Client: Which surface of the chemotaxis protein CheW from Comamonas does this minibinder cover?

The target sequence is: MAERETLKDVQLRLLARLQAASAENVAVASWLAVECADLRLLLPLTQAGEIFSWSGTQPVPHARPWFLGVANLRGVLAGVIDLAMLLGAPVQARSEQALSECALVTMGAALEVNAALLIDRFAGLRGAQDFVATQPPAPDALPCMRAVQINARDEHWQILDLQTLAQDAAFLNIGA

The starting binder is: SEIARKRRLIARYVRQLERVLNILEENPGFSEEIRRKYLRRARFLMRKINKLIKEVDEMEAALQ

The two are predicted to dock like this:
């Protein structure tokens, strides 16, 4: 007599397929999409950490304008970097009210830097399937700037290499 | 019987969920919007299946 799959076996098999399908977009996702001023940026998921709401910083005297100070992020002290300013966007100093609407993305643990990047908005996850074209970086792009991904709406999304950013002398020279 | 009816309803929902999962698996290039709509339907079907299986298990246990 042939054995039939039990209801429990069916349930477990379908749950596993649903869990795989739910993770499939994340499994094909390569980037965390963020907006900083007018910049559309893609941060590699392997290099980005957690997202926190802005909660203020302890300022550091004589620091560069893009270094906003130090914050305690779930028990870890991190330097808070205004990513738009660091990348040279023409931004004015943010008011406290504007900062309250921002978010922080920590540098991933593999980068071994206690730093968080201030962003204006989280714009979701992206993978190669979200883009129709790729351009090389501009000739004068910063070393951390990699390829530009272009979606079907002709929006240009700049990939950042956070490993290169973390090793950049300007990034490391917060107080000079 | 009521158990037999619920088992037939489970089978119907299982076929529907399998079709939705096949579509998702065959189309990894769906936009996030389209993929989210299919996942929402798949989760709804899975919840219906889970509830019916629990009801059948309880009814069968009551007959023991």
């Amino acid at each position: 007599m042939a054995e039939r799959e039990t209801l429990k076996d069916v349930q477990l098999r379908l749950l596993a397929r649903l869990q795989a399908a739910s993770a499939e977009n994340v499994a094909v996702a390569s980037w965390l999409a963020v907006e900083c001023a007018d910049l559309r940026l893609l941060l590699p998921l392997t290099q980005a950490g957690e997202i926190f709401s802005w909660s203020g910083t302890q300022p550091v005297p004589h620091a560069r304008p893009w270094f906003l100070g130090v914050a305690n992020l779930r028990g870890v002290l991190a330097g808070v970097i205004d990513l738009a300013m660091l990348l040279g966007a023409p931004v004015q100093a943010r008011s406290e009210q504007a900062l309250s609407e921002c978010a922080l993305v920590t540098m991933g643990a593999a980068l071994e830097v206690n730093a968080a990047l201030l962003i204006d908005r989280f714009a979701g996850l992206r993978g190669a399937q979200d883009f129709v074209a790729t351009q090389p970086p501009a000739p004068d792009a910063l070393p951390c700037m990699r390829a530009v991904q272009i979606n079907a709406r002709d929006e240009h999304w700049q990939i950042l290499d956070l490993q290169t950013l973390a090793q950049d002398a300007a990034f490391l020279n917060i107080g000079a | 019987s009521e158990i037999a009816r619920k088992r037939r309803l489970i089978a119907r929902y299982v076929r529907q969920l399998e079709r939705v999962l096949n579509i998702l698996e065959e189309n990894p290039g769906f936009s996030e919007e389209i993929r989210r709509k299919y996942l929402r339907r798949a989760r709804f079907l899975m919840r219906k299946i889970n509830k019916l299986i629990k009801e059948v298990d309880e009814m069968e246990a009551a007959l023991q």

Consultant: Mainly one face of a helix near the target's N-terminus. The binder's two helices lie against the target's L7, V10, L14, L15 and L18, with polar contacts to its Q11, R13 and R17. All structures here, and all verdicts on whether binding rises, falls or holds, are computed rather than measured.

Client: Up, down or flat: predicted binding after the binder mutation R40W?

Consultant: Flat. Neither arginine nor tryptophan at this second-helix position touches the target consistently, so the ring apparently has nothing to work with. The starting design stays.

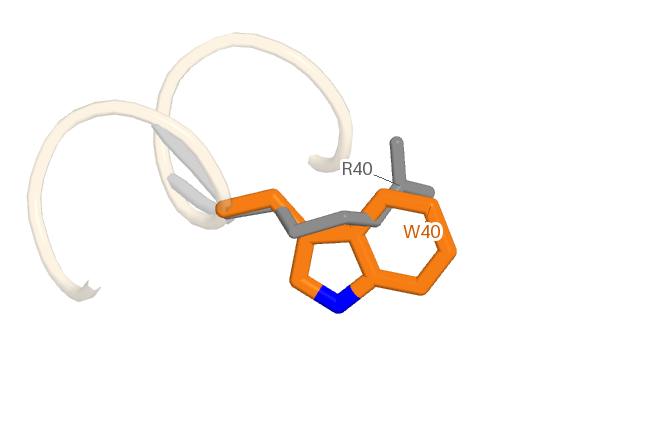
R40W, with the old side chain gray and the new one orange; target residues, blue in these close-ups, are too distant to appear. Each close-up shows one of several predicted models, with close polar atoms joined by dashes; the text follows the consensus of the predictions, so the two can differ.

Client: Does R43K reduce the binder's predicted affinity?

Consultant: No, it raises it. In the second helix, R43 rests on the target's L18 and hydrogen-bonds to its S22. With lysine the pose shifts: K43 hydrogen-bonds to the target's V28 backbone, lies against its L125 and pairs with its D130. The binder's L39 also picks up the target's N25 and V28, so the gain may reflect the new seating more than lysine's own contacts. This becomes the best design so far.

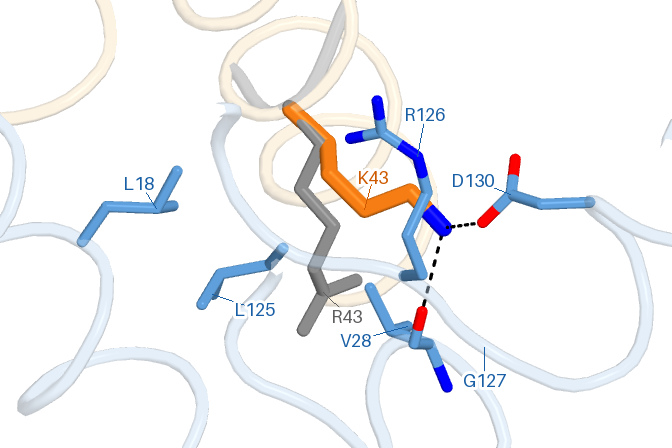
R43K near the target's L18, V28, L125 and D130.

Client: Is the M46W design predicted to be the better binder?

Consultant: No, predicted worse. M46, in the second helix, nestles among the target's Q11, L14, L15 and L18. With tryptophan there is no reliable pose, perhaps because a rigid ring fits less readily than a flexible chain.

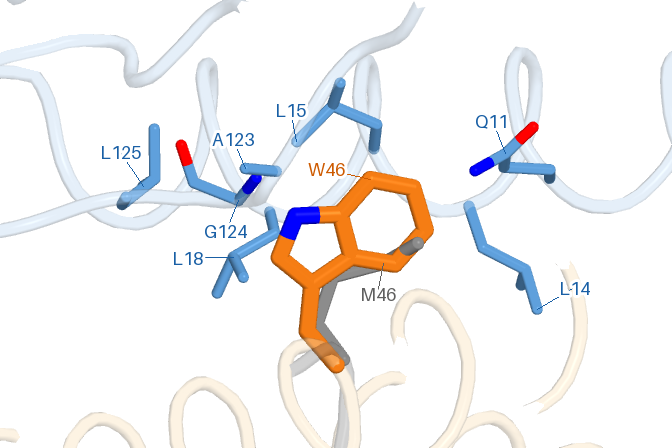
M46W overlaid on the earlier pose, beside the target's Q11, L14, L15 and L18.

Client: And R40H+M46Q: up, down or flat?

Consultant: Far down in the prediction, with no trustworthy placement. R40 only grazes the target's V28, whereas M46 sits against its leucines. I suspect the cost of putting a polar amide on that greasy patch, but the mutations come together.

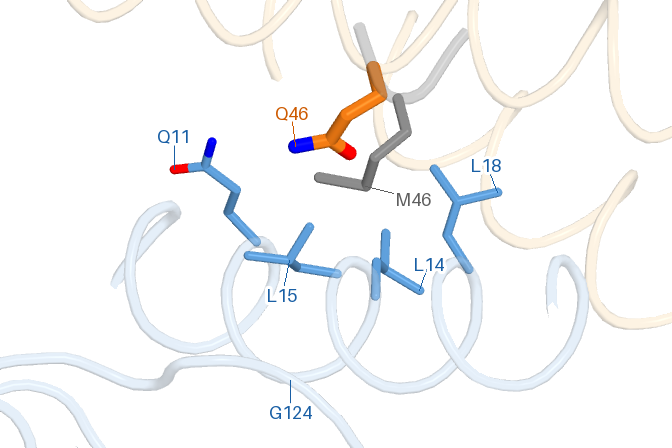
M46Q with the target's Q11, L14, L15 and L18.

Client: Does K43G+N50S weaken predicted binding?

Consultant: No, it strengthens it greatly. Glycine gives up lysine's contacts and just brushes the target's L18. Further along the helix, S50 keeps asparagine's hydrogen bond to the target's Q11 and contact with its A123. The binder's I53 gains the target's L7, and its D57 pairs with the target's R121. Smaller side chains may let the helix settle better, though neither mutation can be credited alone. This is now the best design so far.

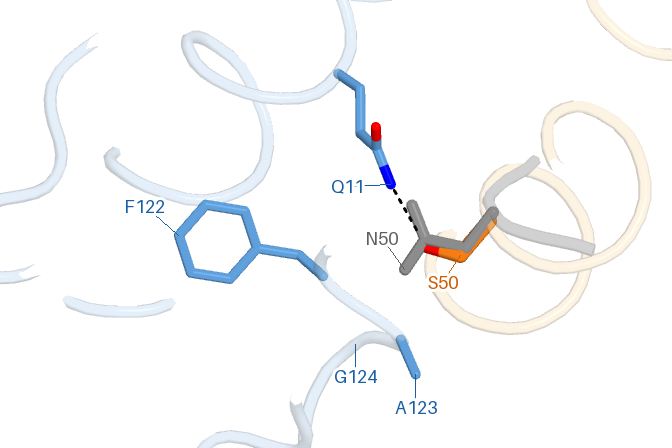
N50S beside the target's Q11 and A123.

Client: Is L17M+R47W predicted to bind better?

Consultant: No, much worse. In the first helix, M17 keeps leucine's contact with the target's L14 and adds its L18. In the second, R47 lies against the target's R126, despite their like charges, and forms a salt bridge with its D130; tryptophan holds no lasting contact. That loss is a plausible cause, but methionine may contribute.

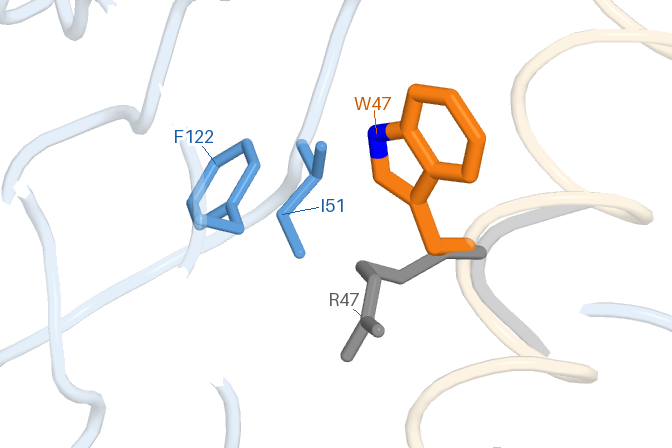
R47W with the target's I51 and F122.

Client: Which way does predicted binding go with G43R?

Consultant: Sharply down. Arginine regains the target's L18 and S22, but the binder's R36 loses the target's V28, and its R47 leaves the target's R126. With S50 unchanged, glycine clearly outperforms the original residue, possibly because a long side chain displaces its neighbors from the target.

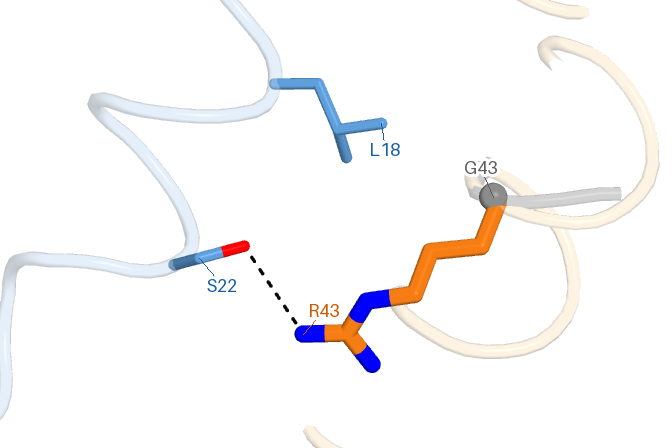
G43R near the target's L18 and S22.

Client: Does L39M lower the predicted affinity?

Consultant: Yes, a great deal. L39, in the second helix, fits against the target's A21, N25 and V28. Methionine trades N25 for the target's L18 and S22, and the binder's R35 regains a salt bridge with the target's E24. These contacts don't explain the drop; leucine's branched shape may simply fit better.

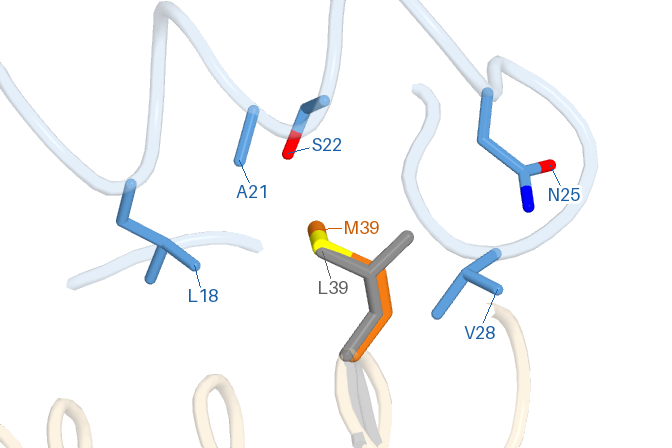
L39M among the target's L18, A21, S22, N25 and V28.

Client: Is G43E+S50T the better binder in the prediction?

Consultant: No, far worse. Glutamate leans on the target's L18, and threonine keeps serine's contacts with its Q11 and A123. However, the binder's R7 loses the target's L7, and its D57 loses the target's R121, although R35 again pairs with the target's E24. Added bulk at either position could be unseating the binder.

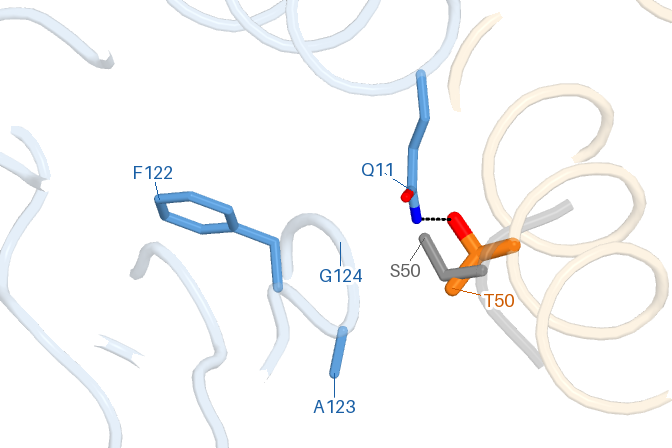
S50T beside the target's Q11 and A123.

Client: Up, down or flat for D57E?

Consultant: Predicted down. D57, late in the second helix, pairs with the target's R121. Glutamate keeps that pairing and reaches the target's K8 too, so the contacts don't account for the decline. A longer chain may cost more to hold still than an exposed salt bridge repays.

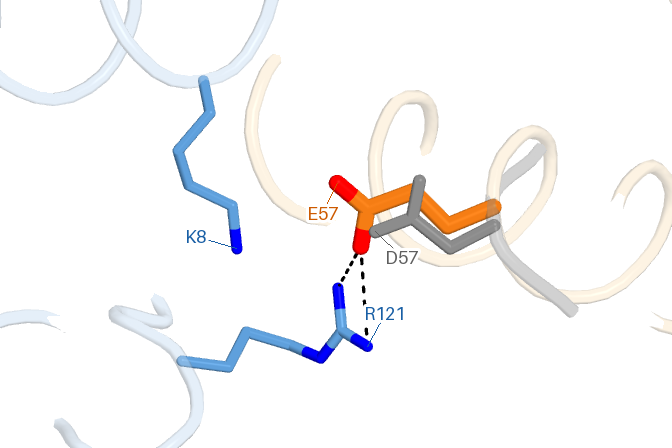
D57E with the target's K8 and R121.

Client: Does E18F+L21Y cut the predicted affinity?

Consultant: Yes, severely, and the pose becomes uncertain. In the first helix, E18 pairs with the target's R13 and touches its L14, while L21 lies on its R17 and L18. Two aromatics remove a complementary charge and add bulk, and either could be responsible.

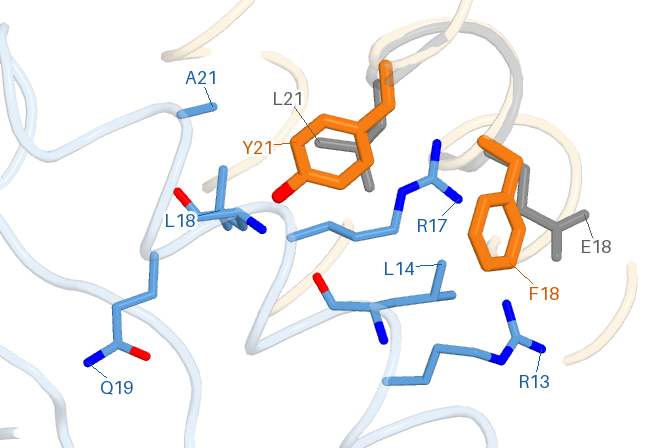
E18F+L21Y overlaid on the earlier pose, near the target's R13, L14, R17 and L18.

Client: Is N22D+G43E predicted to be an improvement?

Consultant: No, it is much worse. In the first helix, D22 turns a hydrogen bond to the target's R17 into a salt bridge, while E43 presses on the target's L18 and L125. Both designs containing E43 fare badly, which casts suspicion on a charge against those leucines, but neither isolates it.

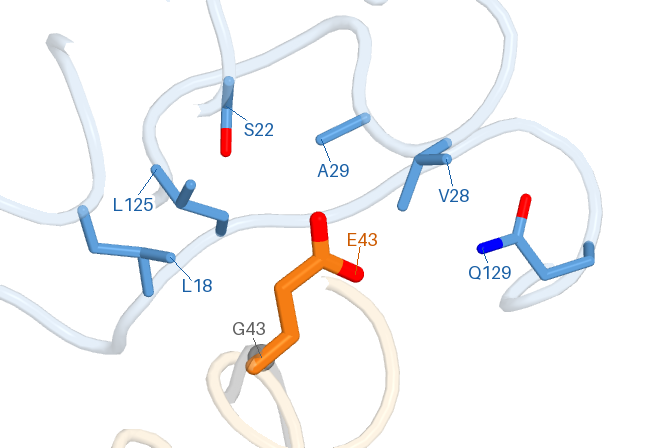
G43E near the target's L18, V28 and L125.

Client: Does predicted binding rise, fall or hold with L39Q?

Consultant: It falls steeply, leaving no dependable pose. Glutamine puts a polar group where leucine meets the target's A21, N25 and V28. Since methionine also loses, both shape and hydrophobicity seem to matter here.

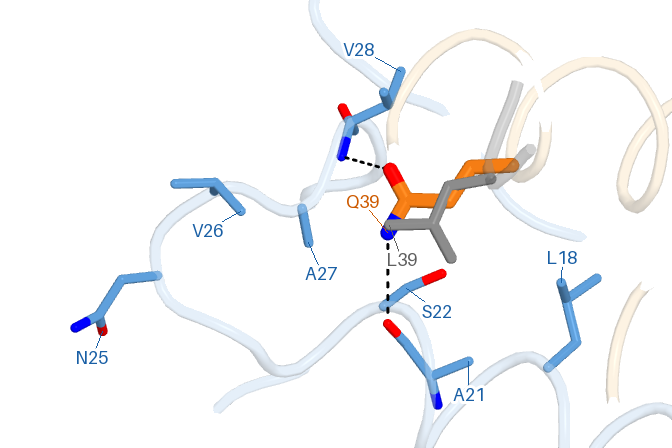
L39Q with the target's A21, N25 and V28.

Client: Does E25D reduce predicted affinity?

Consultant: No, it raises it. Both acids form a salt bridge from the first helix to the target's R17, so the contacts alone don't explain the gain. The shorter aspartate may hold that pairing with less freedom to lose. E25D joins G43 and S50 in the best design so far.

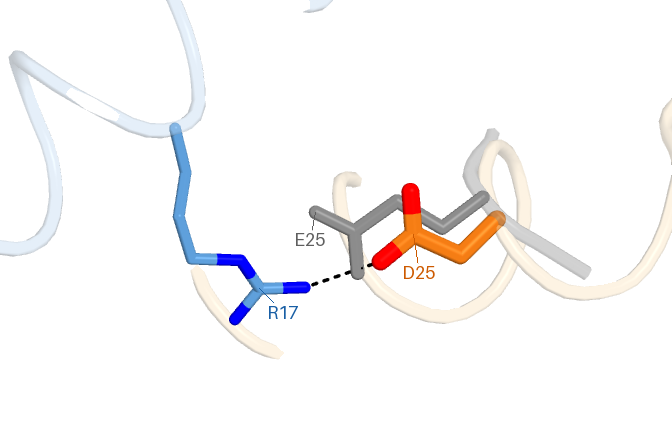
E25D beside the target's R17.

Client: With D25 in place, is G43R predicted to be better?

Consultant: No, far worse again. Where glycine skims the target's L18, arginine now hydrogen-bonds to its V28 backbone, lies on its V28 and L125, and pairs with its D130. Arginine loses with either set of partners, suggesting that leaving room here is worth more than making contacts.

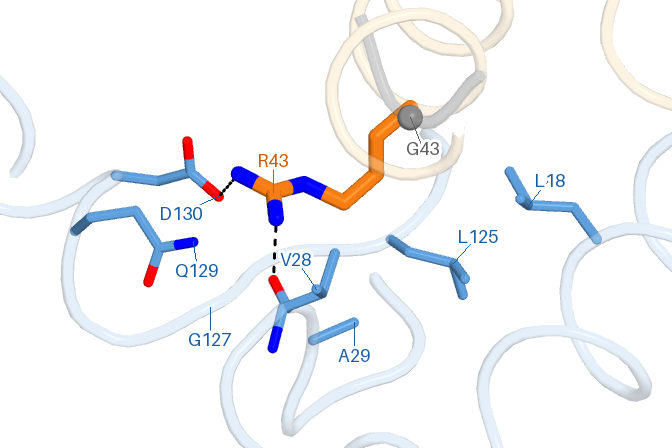
G43R with the target's V28, L125 and D130.

Client: And M46W on this background: up, down or flat?

Consultant: Predicted down. Methionine touches the target's L14, L15 and L18. Tryptophan gives up L18, hydrogen-bonds to the target's Q11 backbone and spreads onto its F122, A123 and G124. Meanwhile the binder's R47 loses the target's R126 and D130, and its S50 loses the target's A123. The ring appears to gain contacts at its neighbors' expense.

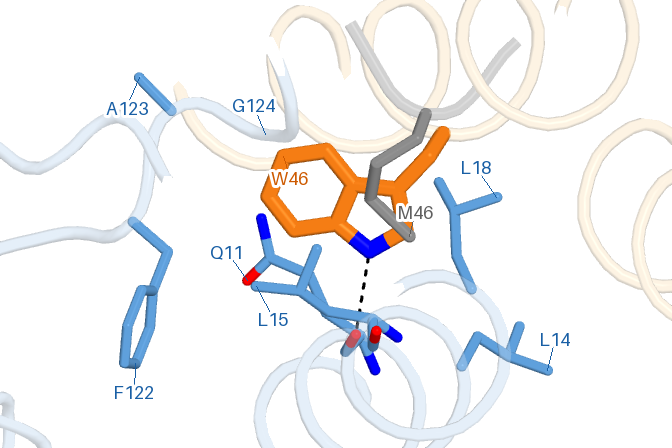
M46W among the target's Q11, L14, L15, F122, A123 and G124.

Client: Does K51Y weaken predicted binding?

Consultant: No, it leaves it about as is. K51, in the second helix, sits near the like-charged R153 of the target. Tyrosine rests on that arginine and hydrogen-bonds to it. The binder's K54 gains contact with the target's E35 but also nears the target's R40, so the effects may cancel. K51 stays.

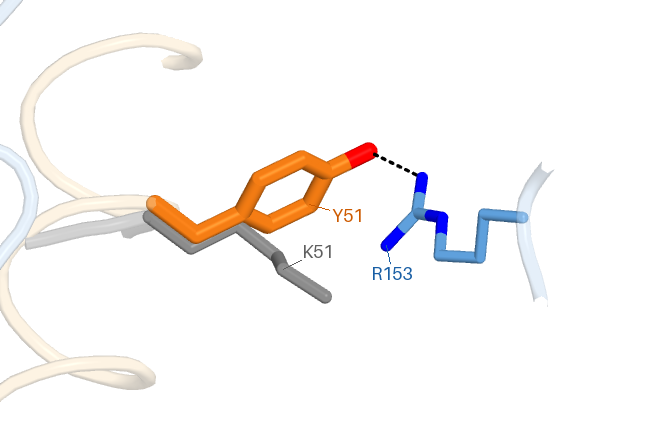
K51Y beside the target's R153.

Client: Is the R36Y design predicted to bind better?

Consultant: No, much worse. R36, early in the second helix, lies on the target's V28. Tyrosine keeps that contact and adds the target's A27, while the binder's M46 gains the target's Q11. Nothing in those contacts explains the fall.

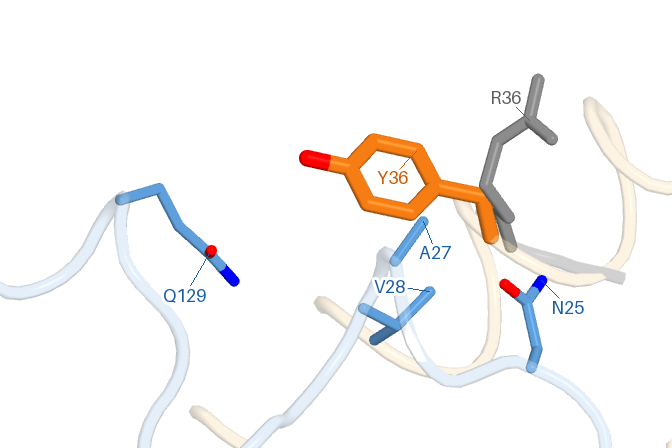
R36Y near the target's A27 and V28.

Client: Up, down or flat after R47H?

Consultant: Predicted down. Arginine lies along the target's R126 and pairs with its D130, whereas histidine only grazes its A123, R126 and R153. Shorter and mostly uncharged, histidine probably cannot replace that salt bridge, which the R47W mutation also removes.

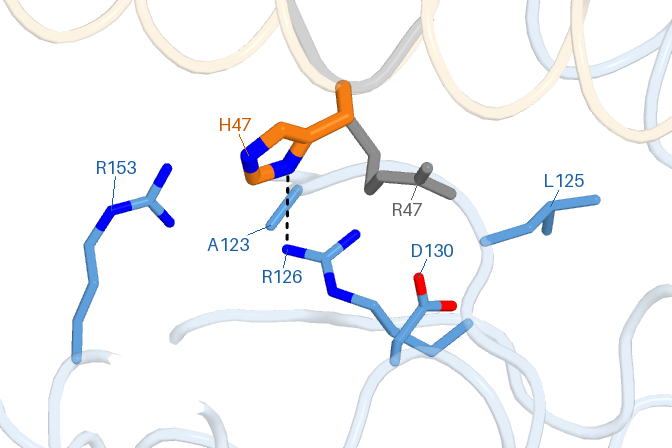
R47H with the target's A123, R126, D130 and R153.

Client: Which design comes out best overall?

Consultant: E25D+R43G+N50S, predicted to bind far better than the start, with a confidently modelled interface.

Its sequence is: SEIARKRRLIARYVRQLERVLNILDENPGFSEEIRRKYLRRAGFLMRKISKLIKEVDEMEAALQ

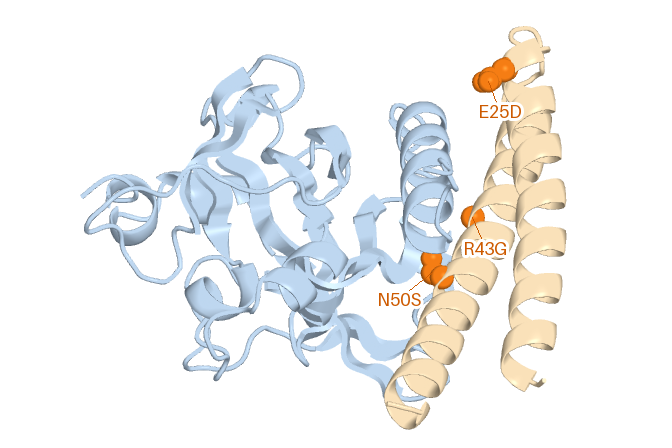
The whole final complex, target pale blue and binder pale orange, with side chains that differ from the start as orange spheres.

Client: So what does this target want from a binder?

Consultant: The predictions favor a snug nonpolar core. The binder's V14, L17, L21 and M46 cover the target's L14, L15 and L18, with I10 and I53 on the target's L7. Methionine is preferred at binder position 46, and leucine at 39, against the target's A21 and V28. Position 43 does best as glycine, accompanied by serine at 50 hydrogen-bonding to the target's Q11.

Around that core, they favor complementary charges: the binder's E18, D25 and D57 face the target's R13, R17 and R121, with aspartate beating glutamate at 25 and 57, and the binder's R47 reaches the target's D130. Binder positions 40 and 51 each tolerate an aromatic without benefit.

The predictions argue against arginine and probably glutamate at 43, methionine or glutamine at 39, rings at 36, 46 or 47, and paired aromatics at 18 and 21. On this surface, extra contacts from a larger side chain often come with weaker predicted binding.